# A minibinder against L-2-amino-thiazoline-4-carboxylic acid hydrolase

This site on L-2-amino-thiazoline-4-carboxylic acid hydrolase, from Actinomycetes, posed a problem of mixed chemistry. Its helices and loops offered alanines, prolines, methionines and aromatic rings interspersed with charged side chains, so a binder had to cover nonpolar surface while accommodating the polar groups beside it. The starting design, a 66-residue minibinder, approached it with five β-strands.

Target sequence: MSGTEIENGRVESDTDADPGPPPLHEFWWLHDARWYQGVLRRFGQEAANEINAEAIRFVFRRIARWYRHQHGLDFRTMSVDEFVKWFGEIPKISWNPAMMVAEHAVTGDNEWESVITKNYALKMLAAARALDGYDCPCPQMREGWFEGMGVAVRDSRVSCVRTGGEVCRFHAVMDQGS

Starting binder: GIKVFPLDKFEVYHKGKRYINHLYSVIDEKGNRYSVLVQLEIDKKGNKKLAIFVYDFKTGDVKQVL

Backbone model:
């Protein structure tokens, strides 16, 4: 009856001493996914897509505005080459690079192309068979960034994995505003 | 060993089939991270197929391994 030692409960903590860092980016994606699904279930697909896009546009405007302020930048006075170099940095602070990565290249005097090369959300939704009706908010995310940068951009999504493209691709033209 | 943590379970109806998805966070012995989706597809006749998809956080690729 006695003989059961407490040291069996102390067992081999050194074999599991470091369980690794928490999957924080997966938890926040799960939060977003569950929020989206909650709206979808109660209010329908159109509402879920609209609310998701509105929230993303707001937050990413704040991110770009913060970045502009932190670096003392005036994007309105840059050449397109200089603008695209800085624009490449804003997505990196907007997303965990393990989940979303885009590349940008100048394609003309005041135009460039953006290609999304990693997109965790779309790839997992595709595997789960859950893409139907989902409208990813990438256009509104980019609109938010441009608003926060203080520039006018004519931006077009020219292909998307969601609709059968190999990649999600955007073509953008800087307005020669005042 | 390999560390596996269940994140979610959800169902999708797509093209007349029912998909039961289980999502896991996985860390291998070297500390590499994956998201693993275990999917049971059930057709209208009740036939079942199992699939496993692995997203590799280093490469950004999804591979079907079953």
């Amino acid at each position: 009856m006695s003989g059961t030692e407490i040291e069996n409960g102390r067992v081999e903590s050194d074999t599991d001493a470091d369980p690794g860092p928490p999957p924080l980016h997966e938890f926040w994606w799960l939060h977003d996914a569950r929020w989206y699904q909650g709206v979808l279930r109660r209010f329908g697909q159109e509402a879920a897509n609209e609310i998701n896009a509105e929230a993303i546009r707001f937050v990413f405007r704040r991110i770009a505005r913060w970045y502009r302020h932190q670096h003392g930048l005036d994007f309105r006075t840059m050449s397109v080459d200089e603008f695209v170099k800085w624009f490449g940095e804003i997505p990196k602070i907007s997303w965990n690079p393990a989940m979303m990565v885009a590349e940008h290249a100048v394609t003309g005097d005041n135009e460039w192309e953006s290609v999304i090369t990693k997109n965790y959300a779309l790839k997992m939704l595709a595997a789960a068979r859950a893409l139907d009706g989902y409208d990813c908010p990438c256009p509104q995310m980019r609109e938010g960034w441009f608003e926060g940068m203080g520039v006018a951009v004519r931006d077009s999504r020219v292909s998307c994995v969601r609709t059968g493209g190999e990649v999600c691709r955007f073509h953008a033209v800087m307005d020669q505003g005042s | 060993g390999i560390k596996v943590f269940p994140l979610d379970k959800f169902e999708v109806y797509h093209k007349g089939k029912r998909y039961i998805n289980h999502l896991y966070s996985v860390i291998d012995e070297k500390g590499n991270r994956y998201s693993v989706l275990v999917q049971l597809e059930i057709d209208k006749k009740g036939n079942k197929k199992l699939a496993i998809f692995v997203y590799d956080f280093k490469t950004g690729d999804v591979k079907q391994v079953l």

All structures and binding outcomes here were predicted by computation, and none was measured. Each trial was made on the parent, meaning the best design up to that point, and compared with it. Changed residues always belong to the binder.

## The first two strands and the target's Arg129 loop

Trial 1 made the change Lys17→Tyr, at a second-strand position with no lasting target contact. I'd call it neutral for predicted binding. The tyrosine found no partner either, so exchanging a charge for a ring here probably went unnoticed at the interface.

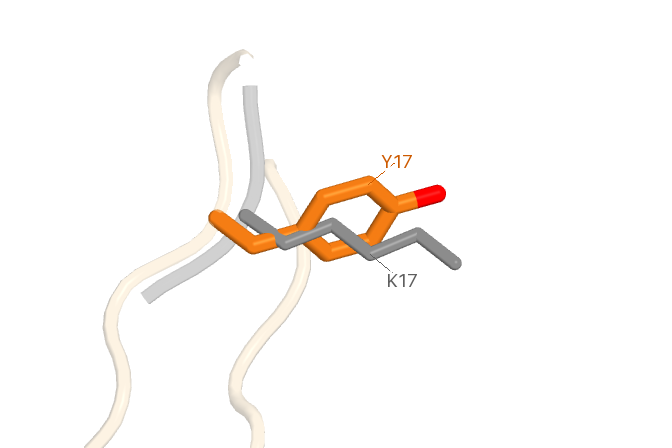
Lys17→Tyr, with the old side chain gray and the new one orange; target residues, blue in the close-ups, were too distant to be drawn here. Only one of the repeated predictions is pictured each time, with dashes for its possible hydrogen bonds; the description keeps to bonds found in a majority of the models.

Trial 2 introduced Lys9→His on the first strand, where the lysine only grazed the target's Arg34. Against the parent, it was predicted to leave binding about the same. Histidine grazed Arg34 too, and the binder's Ser25 slipped off the target's Pro23. Neither side chain at position 9 seemed to contribute much.

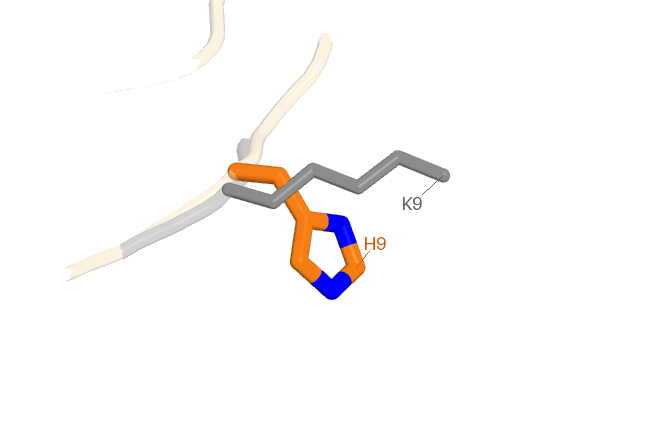
Lys9→His, with no target residue near enough to be drawn.

In trial 3, Val12→Ala shortened a first-strand side chain that lay against the target's Arg129 and Ala130. The result was likely on par with the parent. Alanine kept Ala130 but no longer reached Arg129, suggesting that this particular contact was dispensable.

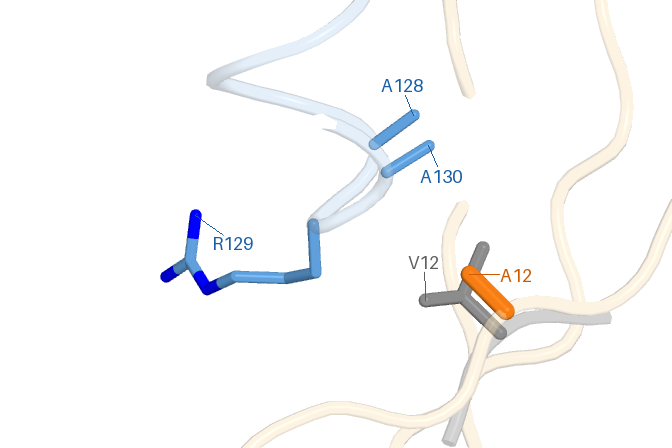
Val12→Ala beside the target's Ala128, Arg129 and Ala130.

Trial 4 combined Phe5→Tyr, Asn21→Asp and Ser25→Lys. Phe5 had rested on the target's Phe27, Asn21 had lain against Ala128 and hydrogen-bonded to its backbone, and Ser25 had touched Pro23 and hydrogen-bonded to Glu26. According to the structural model, the combination decreased binding.

The binder shifted. Lys25 formed a salt bridge with the target's Glu26, but Tyr5 left Phe27 and merely brushed the target's Val11 and Glu12, while Asp21 lost the hydrogen bond. The binder's Leu7 and Arg33 also lost contacts, although its Phe57 gained a backbone hydrogen bond to Lys118. Aspartate cannot donate to a backbone carbonyl as asparagine can, which may have mattered, but no single change could be blamed.

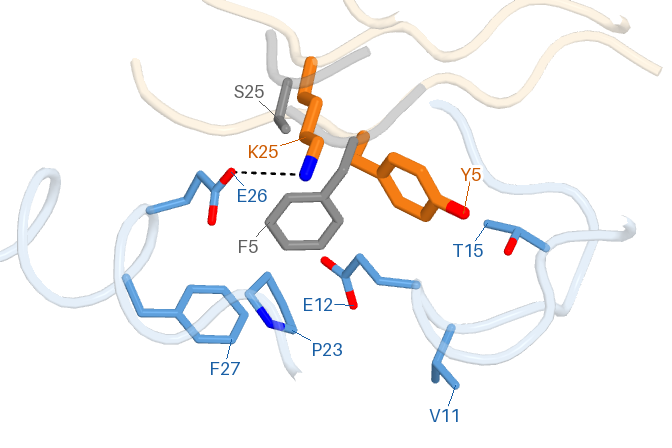
Ser25→Lys and Phe5→Tyr, with target residues including Val11, Glu12, Pro23, Glu26 and Phe27.

Trial 5, Tyr19→Phe, removed the hydroxyl from a second-strand ring lying against the target's Arg129. I'd call this neutral for modelled binding. Phenylalanine kept the contact, so the hydroxyl appeared unnecessary.

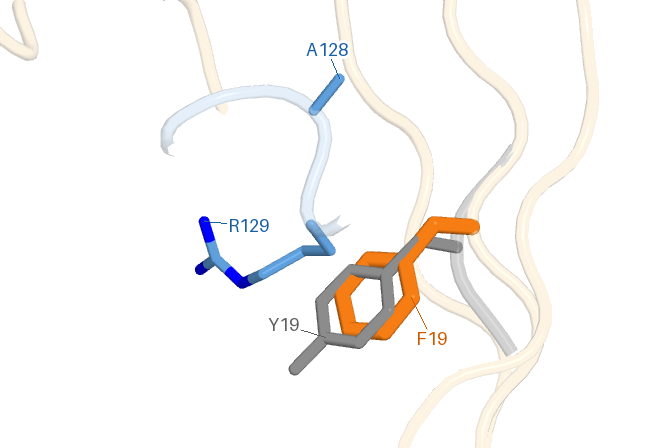
Tyr19→Phe beside the target's Ala128 and Arg129.

Trial 6 enlarged the valine touching the target's Arg129 and Ala130, with Val12→Ile. Predicted binding was essentially unchanged from the parent. Isoleucine touched the same residues. Taken with the alanine result, this suggested a position tolerant of aliphatic side chains of different sizes.

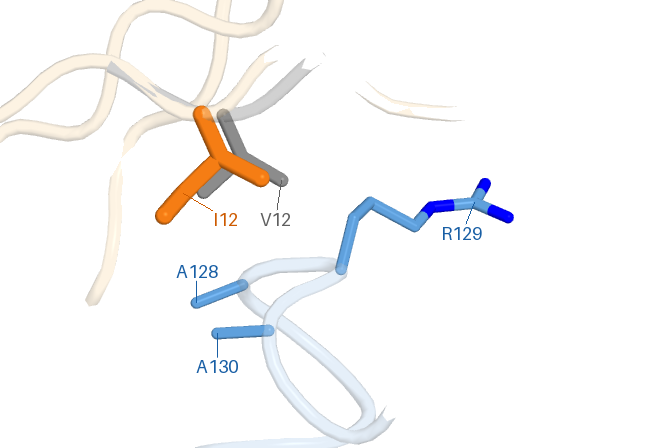
Val12→Ile beside the target's Ala128, Arg129 and Ala130.

## The middle strands, from the target's prolines to Ala128

Trial 7 brought together Asn21→Gln, Arg33→Asn and Leu37→Lys. Asn21 had hydrogen-bonded to the backbone of the target's Ala128. On the third strand, Arg33 had lain against Pro21 and bonded to its backbone, and Leu37 had covered Ala127 and Ala128. This variant was likely a far poorer binder than the parent.

The model could not place it reliably, so there were no new contacts to interpret. Putting a charge over two alanines could be costly, as could altering the reach of the hydrogen-bonding side chains, but the trial did not separate these possibilities.

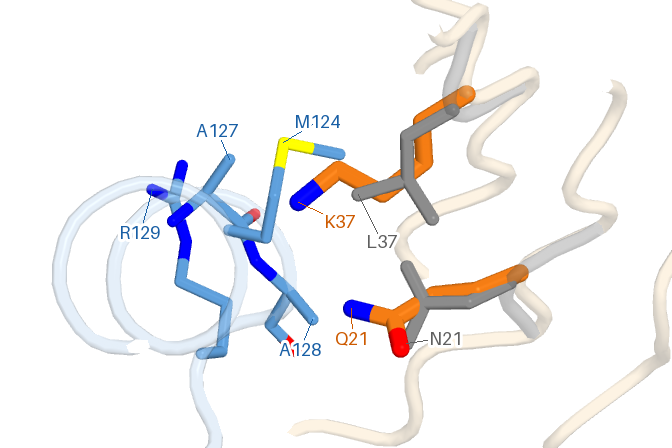
Asn21→Gln and Leu37→Lys laid onto the parent's pose, near the target's Met124, Ala127, Ala128 and Arg129.

Trial 8, Tyr19→Gln, replaced the ring beside the target's Arg129 with a flexible amide. In the structural model, it decreased binding sharply. Glutamine still touched Arg129, but the binder's Asn21 lost both its packing and its hydrogen bond with Ala128, and Val12 lost Arg129. The binder's Phe57 gained a backbone hydrogen bond to Lys118. Since phenylalanine had been tolerated, I inferred that the ring mattered, perhaps by giving the arginine a flat face and keeping neighboring residues seated.

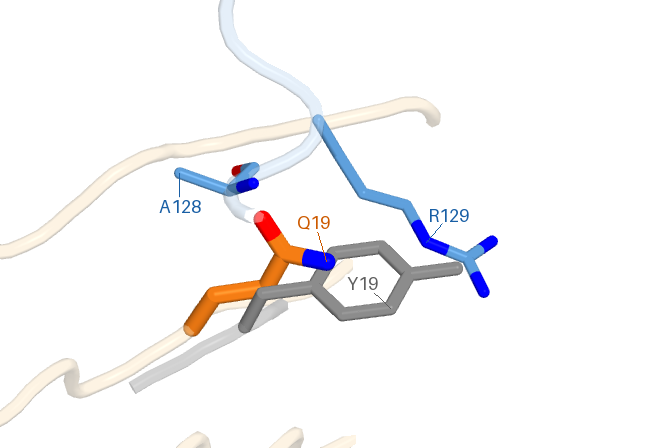
Tyr19→Gln beside the target's Ala128 and Arg129.

Trial 9 made Ile27→Trp, where the second-strand isoleucine only skimmed the target's Pro19 and Pro21. I'd call it neutral for predicted binding. Tryptophan settled against the target's Pro23 and the binder's His14 gained packing with Asp132, but Arg33 lost its hydrogen bond to the Pro21 backbone. Aromatic rings often suit prolines, though here gains and losses may have cancelled.

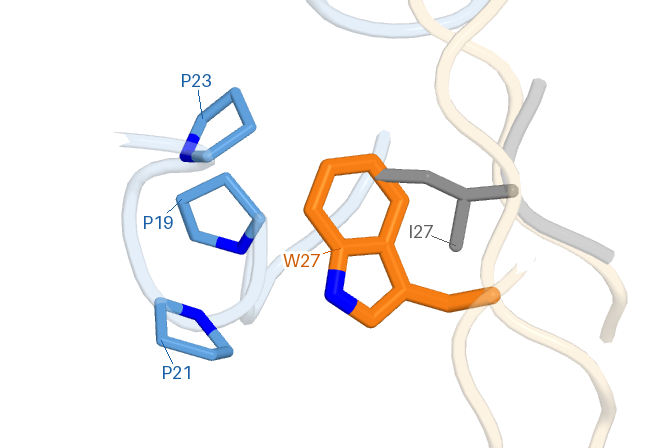
Ile27→Trp near the target's Pro19, Pro21 and Pro23.

## Around the target's Ala128 and Arg34

Trial 10 combined Phe10→Tyr, Val12→Ile and Phe53→Met. Phe10 had touched the target's Ala128, Val12 its Arg129 and Ala130, and Phe53, on the fourth strand, its Ala127. The set was predicted to make a poorer binder than the parent.

All those contacts persisted, and the binder's Tyr55 even gained one with Lys123, so the contacts did not explain the decline. Ile12 had been harmless alone, which pointed toward the other changes or their combination.

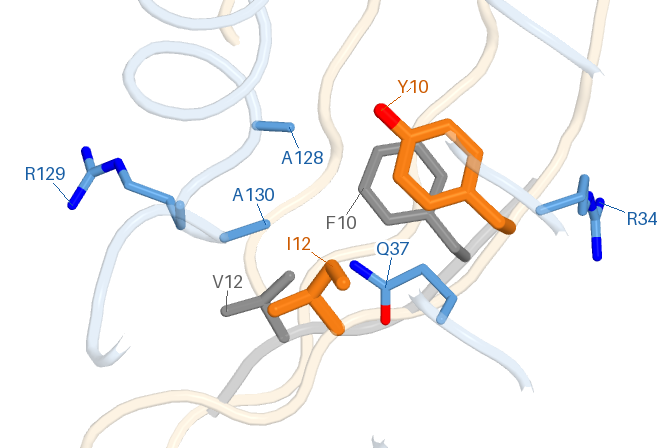
Val12→Ile and Phe10→Tyr, with the target's Arg34, Gln37, Ala128, Arg129 and Ala130.

Trial 11 tried Lys9→Trp at the lysine that grazed the target's Arg34. This design was likely on par with the parent. Residue 9 now hydrogen-bonded to Arg34, but through its backbone, which needs no particular side chain. The indole apparently added little.

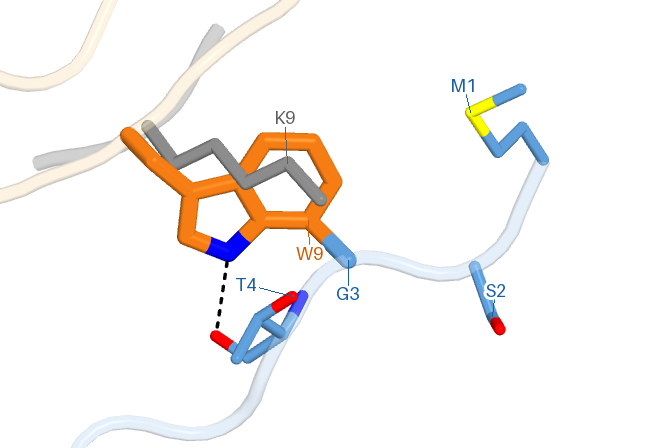
Lys9→Trp, with the target's Met1, Ser2, Gly3 and Thr4.

## The target helix bearing Tyr120, Lys123 and Met124

Trial 12 made Val62→Leu on the fifth strand, where valine leaned on the target's Lys123. According to the structural model, it increased binding, and this design became the parent. Leucine had the same partner. Its longer reach may have fitted the lysine's hydrocarbon stem better, although no new contact accounted for the gain.

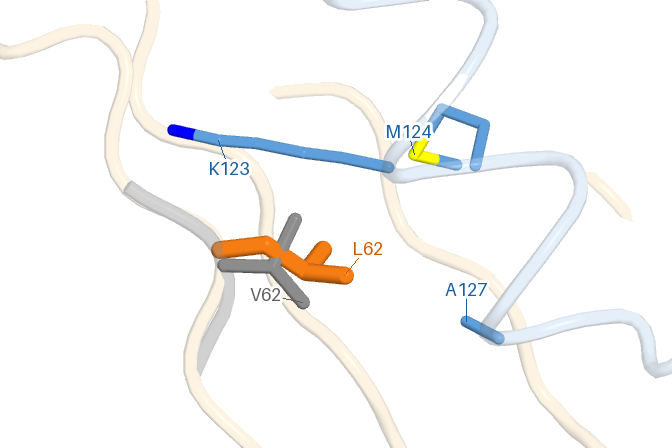
Val62→Leu beside the target's Lys123, Met124 and Ala127.

Trial 13, Ser35→Gln, lengthened a third-strand residue that hydrogen-bonded to the target's Glu26 and Tyr120 and also lay against that tyrosine. I'd call it a winner for predicted binding, and it was carried forward with Leu62.

Glutamine kept these interactions while its surroundings adjusted. The binder's Phe5 and Ser25 picked up the target's Pro22, and Leu62 reached Met124. Meanwhile the binder's Leu7 lost Glu26, Phe57 lost Tyr120, and Gly60 lost a backbone hydrogen bond to Lys123. The longer amide, able to both donate and accept hydrogen bonds, plausibly linked its partners at a more comfortable spacing.

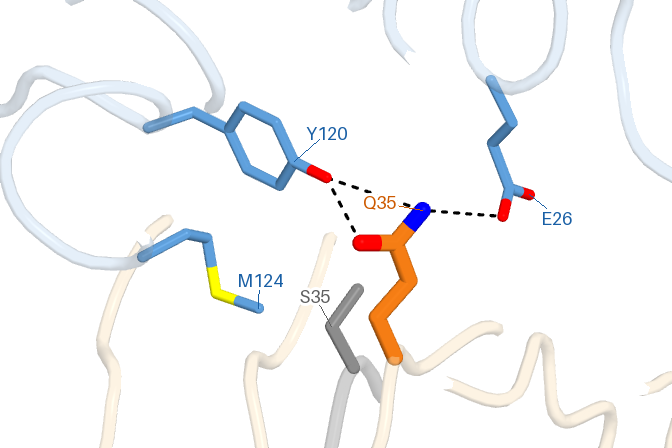
Ser35→Gln with the target's Glu26, Tyr120 and Met124.

Trial 14 combined Ile27→Val, Tyr55→Phe and Gln64→Lys. Ile27 had just skimmed the target's Pro19. Tyr55, on the fourth strand, had lain against Tyr120 and Met124 and hydrogen-bonded to the Ala98 backbone, while Gln64, on the fifth, had no persistent partner. Against the parent, the set was predicted to give a better binder, and all three changes were kept.

Val27 now sat against the target's Pro19, Phe55 retained only Tyr120, and Lys64 remained uninvolved. Closer proline packing or not having to bury a hydroxyl could have helped, but none of the changes was tested alone.

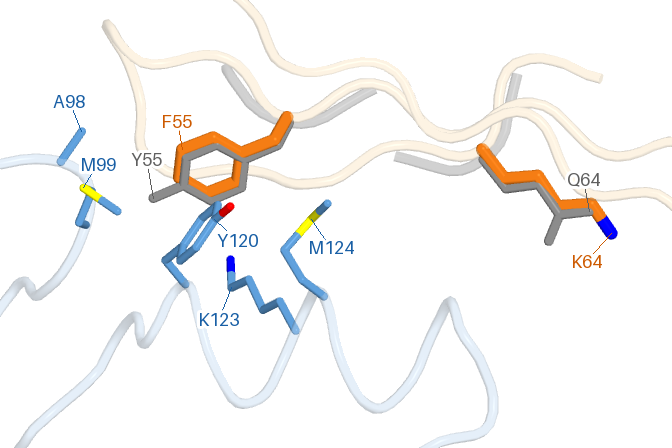
Tyr55→Phe and Gln64→Lys, with the target's Ala98, Met99, Tyr120, Lys123 and Met124.

Trial 15 introduced Asp56→Met at a fourth-strand aspartate that only brushed the target's Ala98. The result was likely a much poorer binder than the parent.

Methionine lodged against the target's Tyr120, Lys123 and Met124, and the whole binder moved. Its Val12 and Leu23 gained contacts with Ala128 and Met124, respectively, and Asn21 switched its hydrogen bond from the Ala128 backbone to that of Ala127. Hydrogen bonds from the binder's Lys9 to Arg34 and His14 to Asp132 disappeared. The new hydrophobic contact seemed to come at the expense of the wider fit.

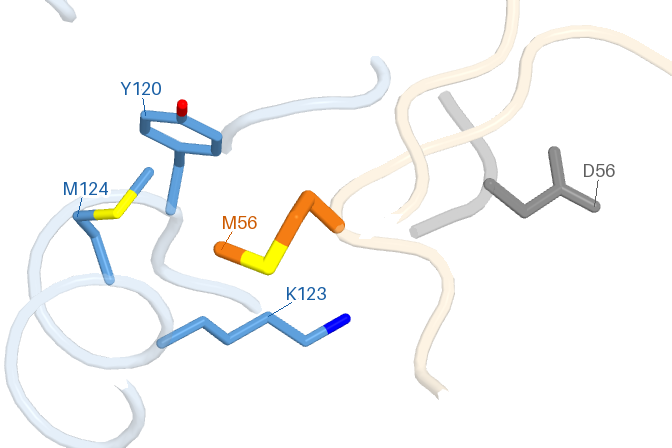
Asp56→Met, with the parent laid onto the new pose, beside the target's Tyr120, Lys123 and Met124.

## The target's Ala127 and the loop beyond it

Trial 16 combined Lys9→Ala, His14→Asn and His22→Asp. The backbone of Lys9 had hydrogen-bonded to the target's Arg34. His14, on the first strand, had lain against Arg129 and bonded to Asp132, and His22, on the second, had no regular partner. In the structural model, binding was about unaffected.

Ala9 kept the backbone bond, and Asp22 made no lasting contact. Asn14 held on to the target's Asp132 and exchanged packing against Arg129 for a hydrogen bond to its backbone. The useful polar links appeared to have survived.

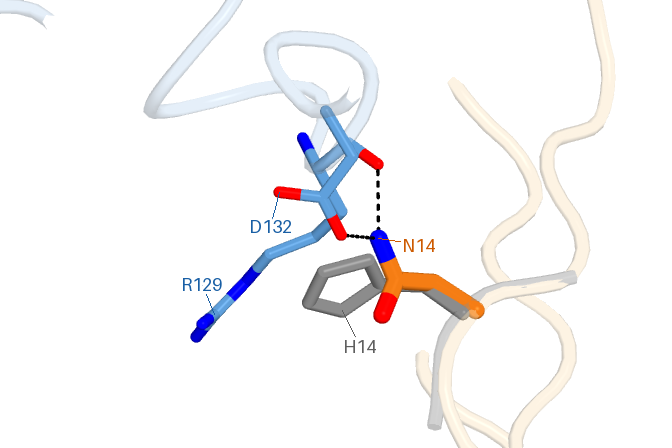
His14→Asn, one of this trial's changes, beside the target's Arg129 and Asp132.

Trial 17 made Phe53→Leu, replacing the ring over the target's Ala127. I'd call it a loser for predicted binding. Leucine hardly reached the alanine. Because alanine projects so little, the binder probably had to supply a broad surface to cover it. That would also fit trial 10, where methionine kept the contact without a ring, though other changes clouded that result.

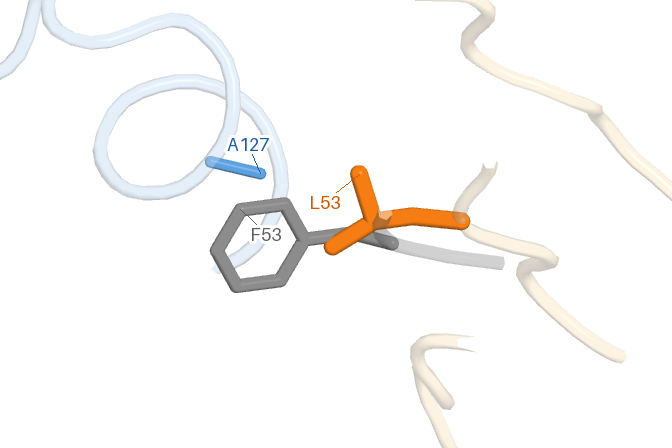
Phe53→Leu beside the target's Ala127.

Trial 18 tested His14→Asn alone, at the histidine that touched the target's Arg129 and hydrogen-bonded to Asp132. Against the parent, it was predicted to leave binding much as it was. Asparagine again bonded to Asp132 and the Arg129 backbone, suggesting that either polar side chain could serve.

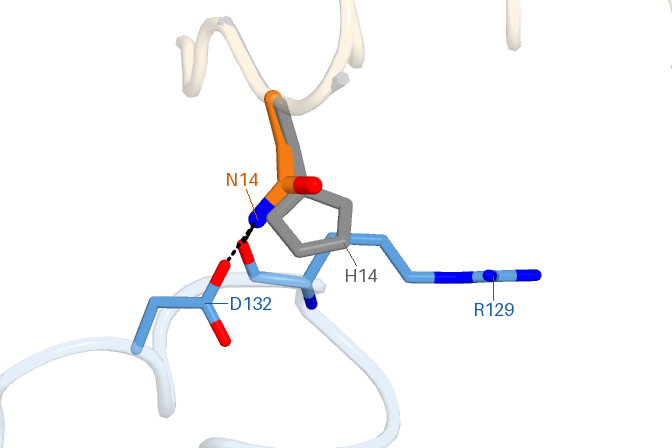
His14→Asn on its own, beside the target's Arg129 and Asp132.

## What this target wants from a binder

The best design came from trial 14 and carried Ile27→Val, Ser35→Gln, Tyr55→Phe, Val62→Leu and Gln64→Lys. It was predicted to bind far better than the starting design, with a confidently modelled interface.

Final binder: GIKVFPLDKFEVYHKGKRYINHLYSVVDEKGNRYQVLVQLEIDKKGNKKLAIFVFDFKTGDLKKVL

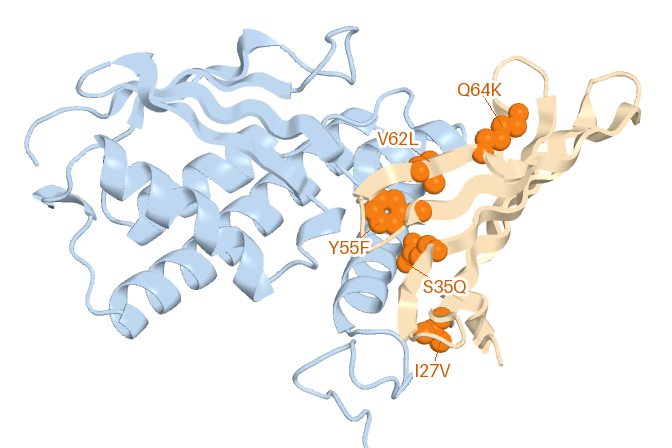
The final complex, with the target pale blue, the binder pale orange and the side chains that differ from the start as orange spheres.

The predictions favored aromatic rings at binder position 19, against the target's Arg129, and at 53, over Ala127. They preferred glutamine to serine at 35, linking the target's Glu26 and Tyr120, and leucine to valine at 62, against Lys123 and Met124. Val27, Phe55 and Lys64 were favored only as a set.

The modelled interface also rested on binder residues never changed in isolation. Phe5 and Leu7 covered the target's Phe27, Phe10 and Leu37 met Ala128, and Phe57 lay against Glu26, Asn96 and Met99. The binder's Asn21 and Gln39 hydrogen-bonded to the backbone at Ala128 and Ala127, while its Asp8 paired with Arg34 and its Asp61 with Lys118 and Lys123. Binder positions 9, 12, 14 and 17 tolerated the substitutions tried alone.

The predictions argued against glutamine at binder position 19, leucine at 53 and methionine at 56, and against added contacts that came with a displaced binder. They favored keeping the target's alanines covered and its backbone hydrogen-bonded, while adjusting the reach of side chains already in place.